Target, a cell wall hydrolase SleB domain-containing protein from a marine sediment metagenome: MKNMMRLSDLDIAACTVVGEAAAEPWEGKLGVAYVLINRWRTTSGQFARDDTLATACLRHLQFSVWTAKDPGFSRLYEYGPKGKIYRESMRAVLVAIDGIEPDPTNGALHYHTVASPEWAKSWPPSWASGHEPSATIARHVFYNDVA

Starting design, a 63-residue minibinder: MLTKEQRIDLLLDFIEYVNNPPPDSDSEEYRKKIAEIRREVDEAPSDDSKLKKLAKRLFGKDL

In silico complex, binder last:
């Protein structure tokens, strides 16, 4: 464990899983949660250890959902008044932290959607070229050999 | 004493309690309970004794 885990770190990680995998089944949410934890725990490359879990999540999302005026709380409220999707996403984060279920991505630091987004001229993205997925889970393709 | 799964379930219940305030959530008593939950989660997530006491007080669970 790199640094102490705070409730705020857990909340930010869970919101990240909500934003990335709200419609995904359990294994898909767990896969995304493991990517966050893997990035936080890696000791080399662009995701090096000095970041907290919250910082790792916010860096990952700097170009998308976290730029909205009310990203975390609005998204949680939109997906369910009782926080069902948030609760499942938080469970995935907690399971990944403690390693209770095996990492279904086998140590992935990167993923992309199976389906090409409408804005993309080619798919998979160029960073995936020459690599074999470590897992494909529902709508996501994970890679554990991309730095 | 707590298994990893029991601890996760308790943390989820605490987080849900914090995130879904009861209708009279402005009371000083409620605010003190929330502060206690945040402290226990932040300071000692592996401290089963404090988690068990808090679970009993908030949810009536004997663990």
């Amino acid at each position: 464990m790199k640094n102490m885990m705070r409730l705020s770190d857990l909340d930010i990680a869970a919101c990240t899983v909500v934003g990335e995998a709200a419609a995904e089944p359990w294994e898909g949410k767990l896969g995304v949660a493991y990517v966050l934890i893997n990035r936080w725990r890696t000791t080399s490359g662009q995701f090096a250890r000095d970041d907290t879990l919250a910082t790792a999540c916010l860096r990952h999302l700097q170009f998308s959902v976290w730029t909205a005026k009310d990203p975390g709380f609005s998204r949680l409220y939109e997906y369910g008044p009782k926080g069902k999707i948030y609760r499942e996403s938080m469970r995935a984060v907690l399971v990944a932290i403690d390693g209770i279920e095996p990492d279904p991505t086998n140590g992935a630091l990167h993923y992309h959607t199976v389906a090409s987004p409408e804005w993309a001229k080619s798919w998979p993205p160029s960073w995936a070229s020459g690599h074999e997925p470590s897992a494909t889970i529902a709508r996501h393709v994970f890679y554990n050999d991309v730095a | 004493m707590l298994t990893k799964e029991q601890r996760i379930d308790l943390l989820l219940d605490f987080i849900e309690y914090v995130n879904n305030p009861p209708p009279d959530s402005d009371s000083e008593e409620y605010r003190k309970k929330i502060a206690e939950i945040r402290r226990e989660v932040d300071e000692a997530p592996s401290d089963d004794s404090k988690l068990k006491k808090l679970a009993k007080r908030l949810f009536g669970k004997d663990l």

The site is largely helical, with the target's nonpolar L7, M90, L94 and V95 lying near its charged R87, R91 and D98 and the loop residues R6 and I100. The binder's first helix covers most of it, while its second meets the target's R6 and L7. All structures and binding outcomes here are computed predictions, not assay measurements. Each round makes substitutions in the parent, the best design so far.

Round 1. Suppose the binder takes K to L at position 4 and I to F at position 8. What happens to binding?

Result: Probably little change, and the parent stays. Leucine keeps the contact with target I100 but lacks lysine's hydrogen bond to the backbone of target D98. F8 leaves the target's V95 and I100 for R87, M90 and R91, retaining L94. The pose shifts, and new contacts may offset the salt bridges lost by binder D9 and E16.

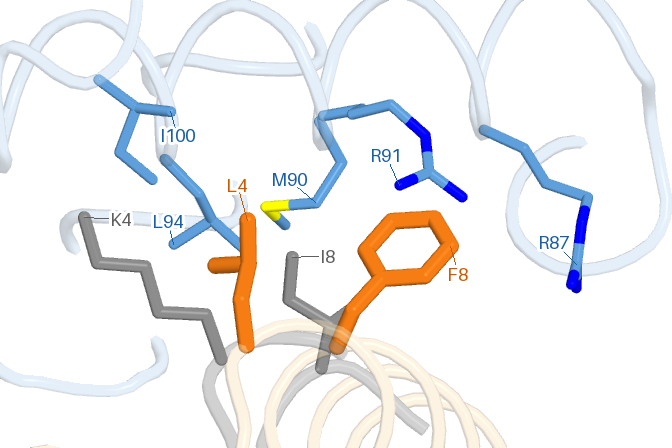
Substitutions at 4 and 8 near target M90, L94 and I100, the parent overlaid on the new pose, with old side chains gray, new ones orange and target residues blue. These views use one predicted model apiece and draw its polar contacts as dashes; the discussion ignores those that don't recur across predictions.

Round 2. How does binding shift with I to T at position 8 and L to K at position 12?

Result: It likely weakens, and no reliable complex emerges. In the parent, both side chains cover target L94, and L12 also lies against R87, M90 and R91. Polar threonine and a positive lysine beside two arginines plausibly suit this patch poorly.

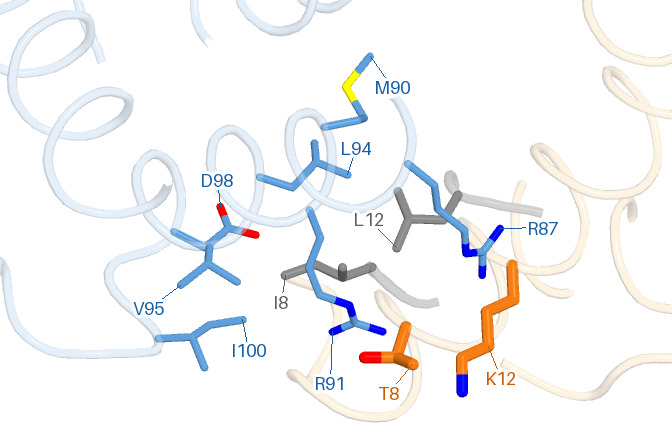
T8 and K12 on the parent's pose, near target R87, R91 and L94.

Round 3. Do L to F at position 12 and E to Q at position 16 compromise recognition?

Result: Yes, recognition is predicted to suffer, and the binder's placement is uncertain. Neutral glutamine cannot keep E16's salt bridge to target R87, and phenylalanine may fit leucine's space badly. Either could be responsible.

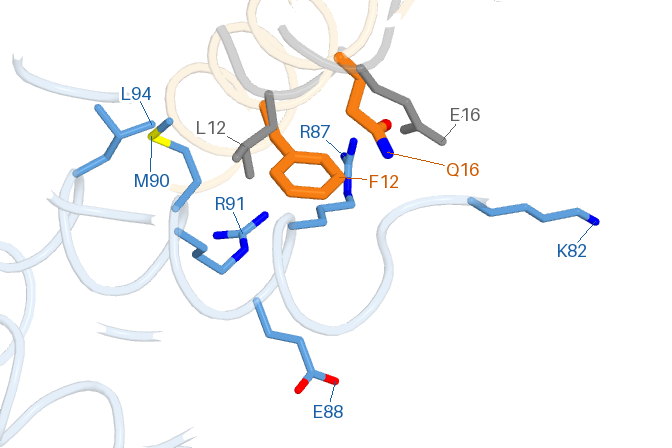
F12 and Q16 on the parent's pose, near target R87 and M90.

Round 4. What binding outcome is expected from D to E at position 9 and P to M at position 45?

Result: Likely a large improvement, and this becomes the parent. Aspartate pairs only with target R91, while the longer glutamate also reaches R87. Proline makes no lasting contact, but methionine extends the second helix's footprint across target R6, L7 and L10. Both plausibly help, though neither is tested alone.

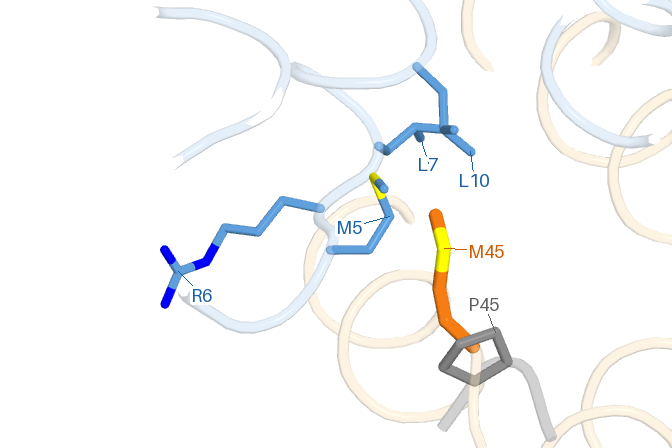
M45 replacing proline beside target M5, R6, L7 and L10.

Round 5. What do L to V at position 11 and E to R at position 16 do to complex formation?

Result: It is predicted to be strongly disfavoured, with no dependable binding geometry. Valine may be too short to reach target L94 as leucine does, and arginine turns an attraction to target R87 into a probable repulsion.

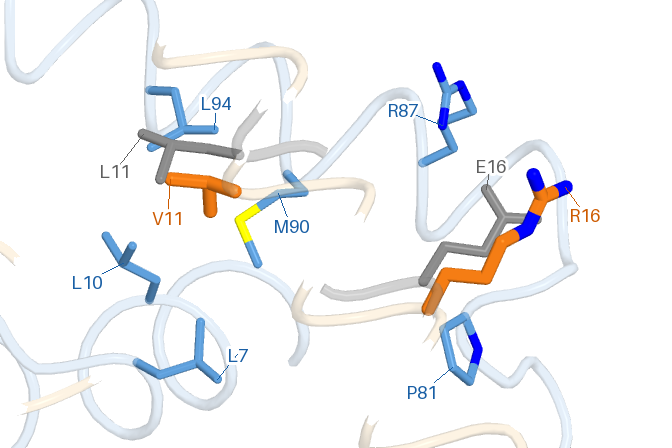
V11 and R16 with target R87, M90 and L94.

Round 6. Suppose the binder takes R to E at position 7, I to L at position 15 and E to Y at position 16. What happens to binding?

Result: It probably weakens greatly, and the model finds no convincing arrangement. The parent's salt bridges from R7 to target D98 and from E16 to target R87 both lose their complementary charges. That seems a likelier cause than reshaping position 15, which rests on target L7 and M90.

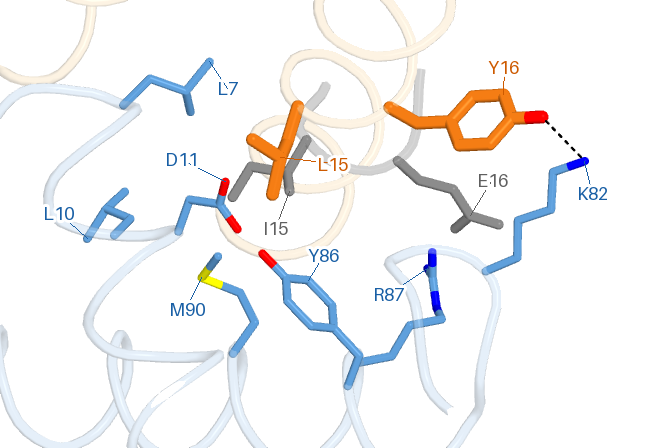
L15 and Y16 near target L7, R87 and M90.

Round 7. How does binding shift with I to A at position 15 and R to M at position 38?

Result: It probably stays about level, so the parent is kept. Alanine only grazes target L7, Y86 and M90. Methionine gives up arginine's salt bridge to target D11 and most of its contact with L7. A new hydrogen bond from binder N19 to target Y86 may compensate.

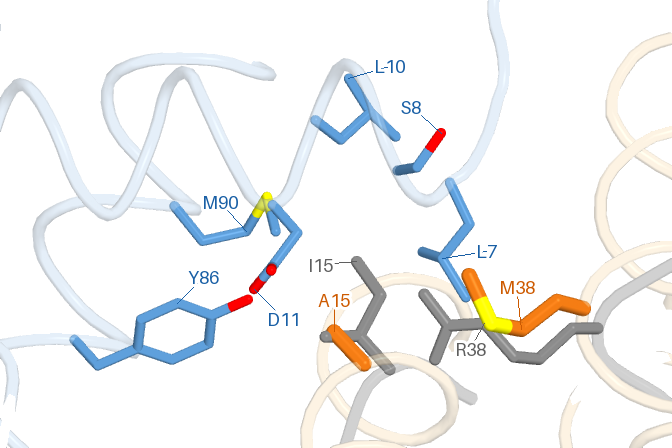
A15 and M38 near target L7, D11, Y86 and M90.

Round 8. Do K to P at position 4 and V to E at position 41 compromise recognition?

Result: Yes, severely in the prediction, which gives no trustworthy pose. Proline may disturb the first helix where lysine meets target I100, and glutamate puts a charge where valine touches the nonpolar target L7.

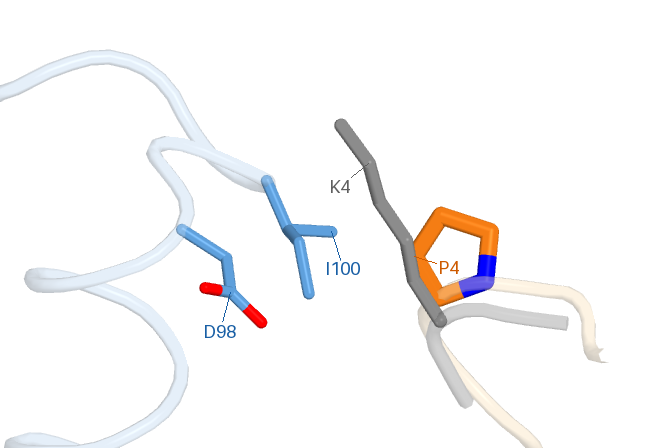
P4 beside target D98 and I100.

Round 9. What binding outcome is expected from V to I at position 41 and E to D at position 43?

Result: Likely improved, and both substitutions carry forward. Isoleucine sits on target L7 as valine does, and its extra carbon may fill the space better. Neither acid at 43 holds a contact with the target, so the contacts leave its role unexplained.

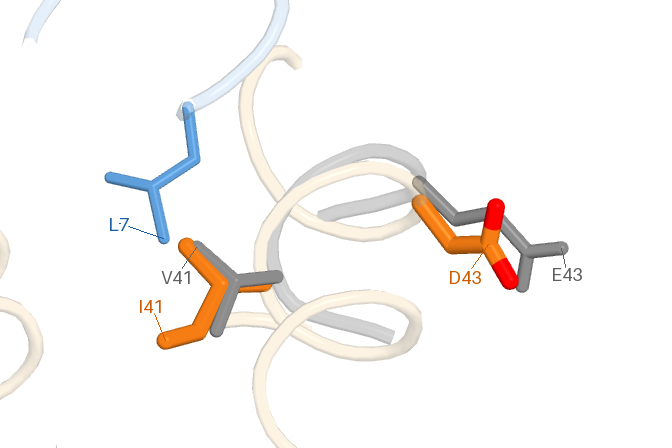
I41 and D43 with target L7.

Round 10. What do K to R at position 4, L to E at position 12 and I to A at position 15 do to complex formation?

Result: It is predicted to be far less favourable. R4 keeps target I100 but loses the hydrogen bond to D98. E12 forms salt bridges with target R87 and R91 but abandons M90 and L94, and A15 offers M90 little cover. The new charge pairs apparently cannot replace nonpolar packing.

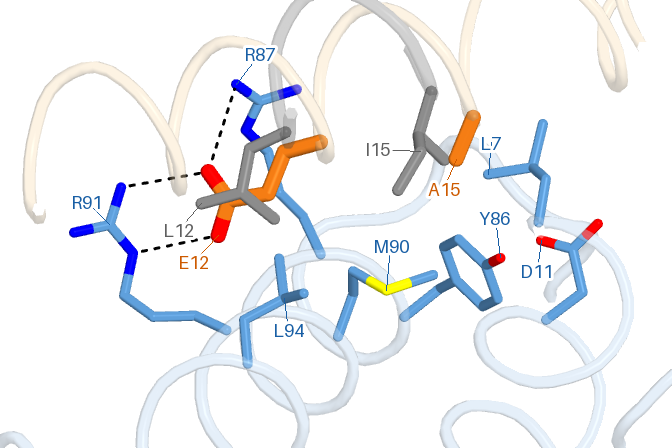
E12 and A15 near target R87, M90, R91 and L94.

Round 11. Suppose the binder takes I to Y at position 8, L to W at position 12 and N to M at position 19. What happens to binding?

Result: It probably weakens sharply. Both rings keep their predecessors' partners, and Y8 adds a hydrogen bond to target R91. Yet binder E9 and D13 lose their salt bridges to the target's arginines, perhaps crowded out. M19 trades a hydrogen bond to the backbone of target P81 for contact with target D11.

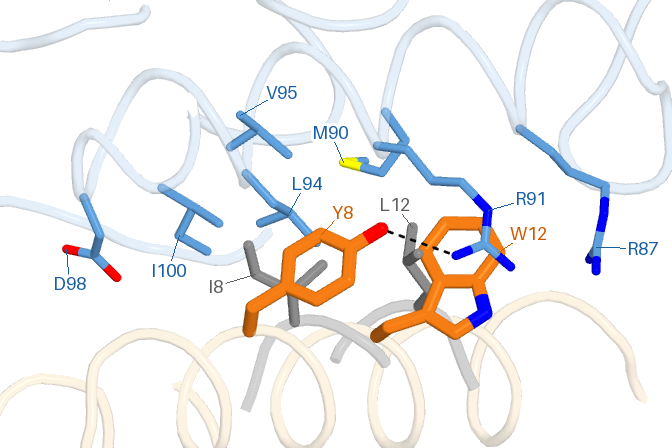
Y8 and W12 against target R87, R91, L94 and V95.

Round 12. How does binding shift with E to F at position 9 and L to R at position 12?

Result: It likely becomes much weaker, with no credible docking. Phenylalanine removes the acid that pairs with target R87 and R91, while arginine brings a like charge next to them in place of leucine's packing.

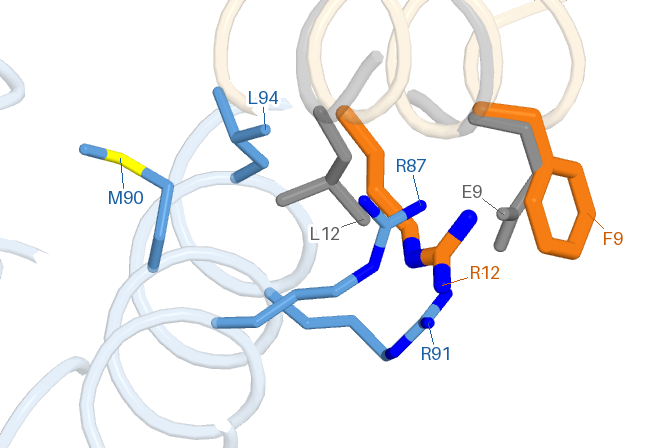
F9 and R12 on the parent's pose, near target R87 and R91.

Round 13. Do L to Y at position 12 and D to V at position 42 compromise recognition?

Result: Yes, predicted recognition falls steeply, and the pose is unresolved. Tyrosine may be too bulky for leucine's place on target M90 and L94. Valine's side chain cannot reproduce aspartate's hydrogen bond to the backbone of target L7.

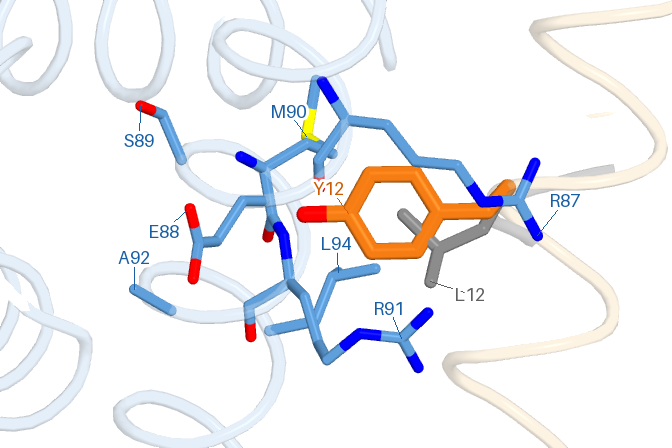
Y12 on the parent's pose, near target M90, R91 and L94.

Round 14. What binding outcome is expected from L to F at position 11 and I to R at position 15?

Result: Likely heavily impaired. F11 adds target L10 to its L94 contact, and R15 leaves target L7 and M90 for P81 and a salt bridge with D11. The binder moves, losing its K4 contact with target I100 and its R7 bridge to target D98, which may outweigh the gains.

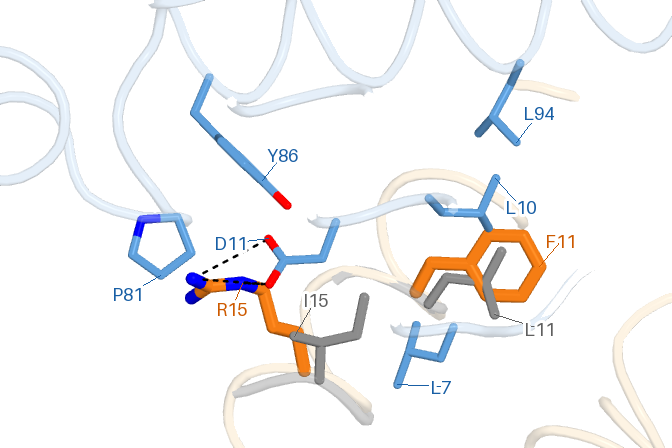
F11 and R15 near target L10, D11, P81 and L94, the parent overlaid on the new pose.

Round 15. What do R to L at position 7 and I to L at position 41 do to complex formation?

Result: It is predicted to be strongly disfavoured. Leucine at binder position 7 has no stable partner, whereas arginine bridges to target D98. L41 still touches target L7, so the missing bridge is the more visible explanation, though the altered shape at 41 may matter too.

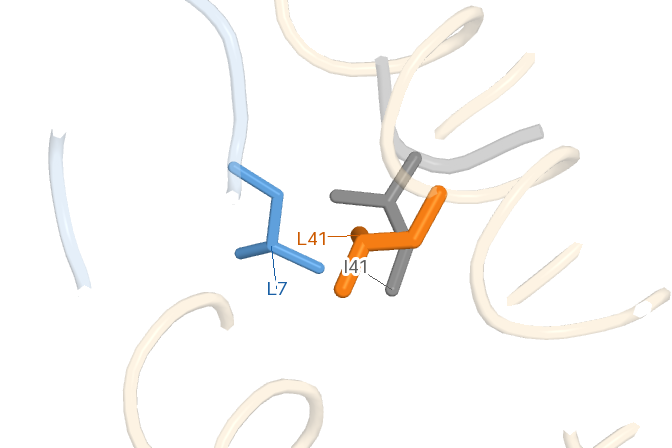
L41 replacing isoleucine against target L7.

Round 16. Suppose the binder takes I to V at position 8, V to L at position 18 and A to G at position 55. What happens to binding?

Result: It likely improves, and all three are kept. V8 retains target L94 and I100 but releases V95. Position 18 only brushes target L7 before and after, and position 55 has no persistent contact. Binder K4 and E5 gain packing on target D98 and I100 respectively, while E9, L12 and D13 lose target R87. These contacts do not clearly explain the gain.

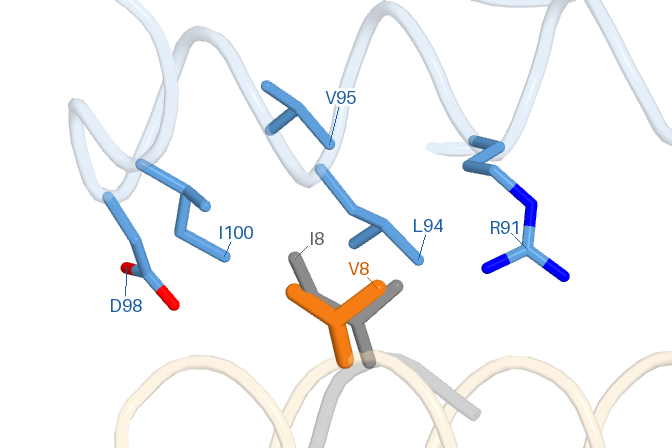
V8 replacing isoleucine near target L94, V95 and I100.

The best design overall combines rounds 4, 9 and 16, and is confidently modelled and predicted to bind far better than the start: MLTKEQRVELLLDFIEYLNNPPPDSDSEEYRKKIAEIRREIDDAMSDDSKLKKLGKRLFGKDL

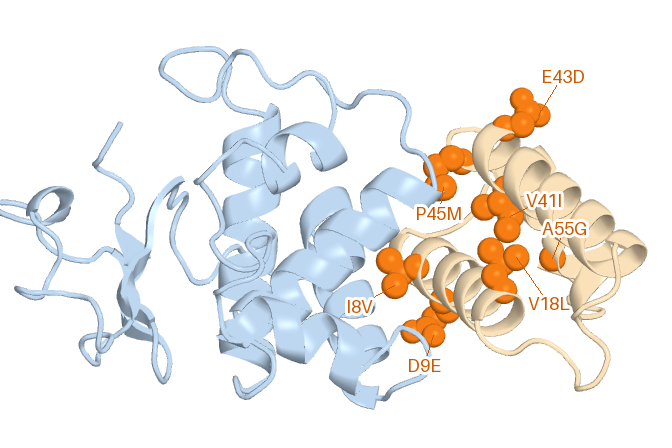
The final complex, target pale blue and binder pale orange, with side chains that differ from the start as orange spheres.

The predictions favour aliphatic side chains over the target's nonpolar surface, flanked by matching charges, although grouped substitutions make each preference an inference. On the binder's first helix, they favour valine or isoleucine at 8 and leucine at 11 and 12, covering target L94 and its neighbours. Around these sit K4 on target D98 and I100, R7 paired with target D98, and E9 and E16 facing target R91 and R87. On the second helix, they favour I41 and M45 against target L7, with D42 bonding to its backbone.

The predictions argue against charged or aromatic residues at binder position 12, where every replacement belongs to a poorer design, and against removing the charges at 7, 9 or 16. Positions 15 and 38 appear more forgiving, but an extra salt bridge seems a poor trade for cover of target M90 and L94.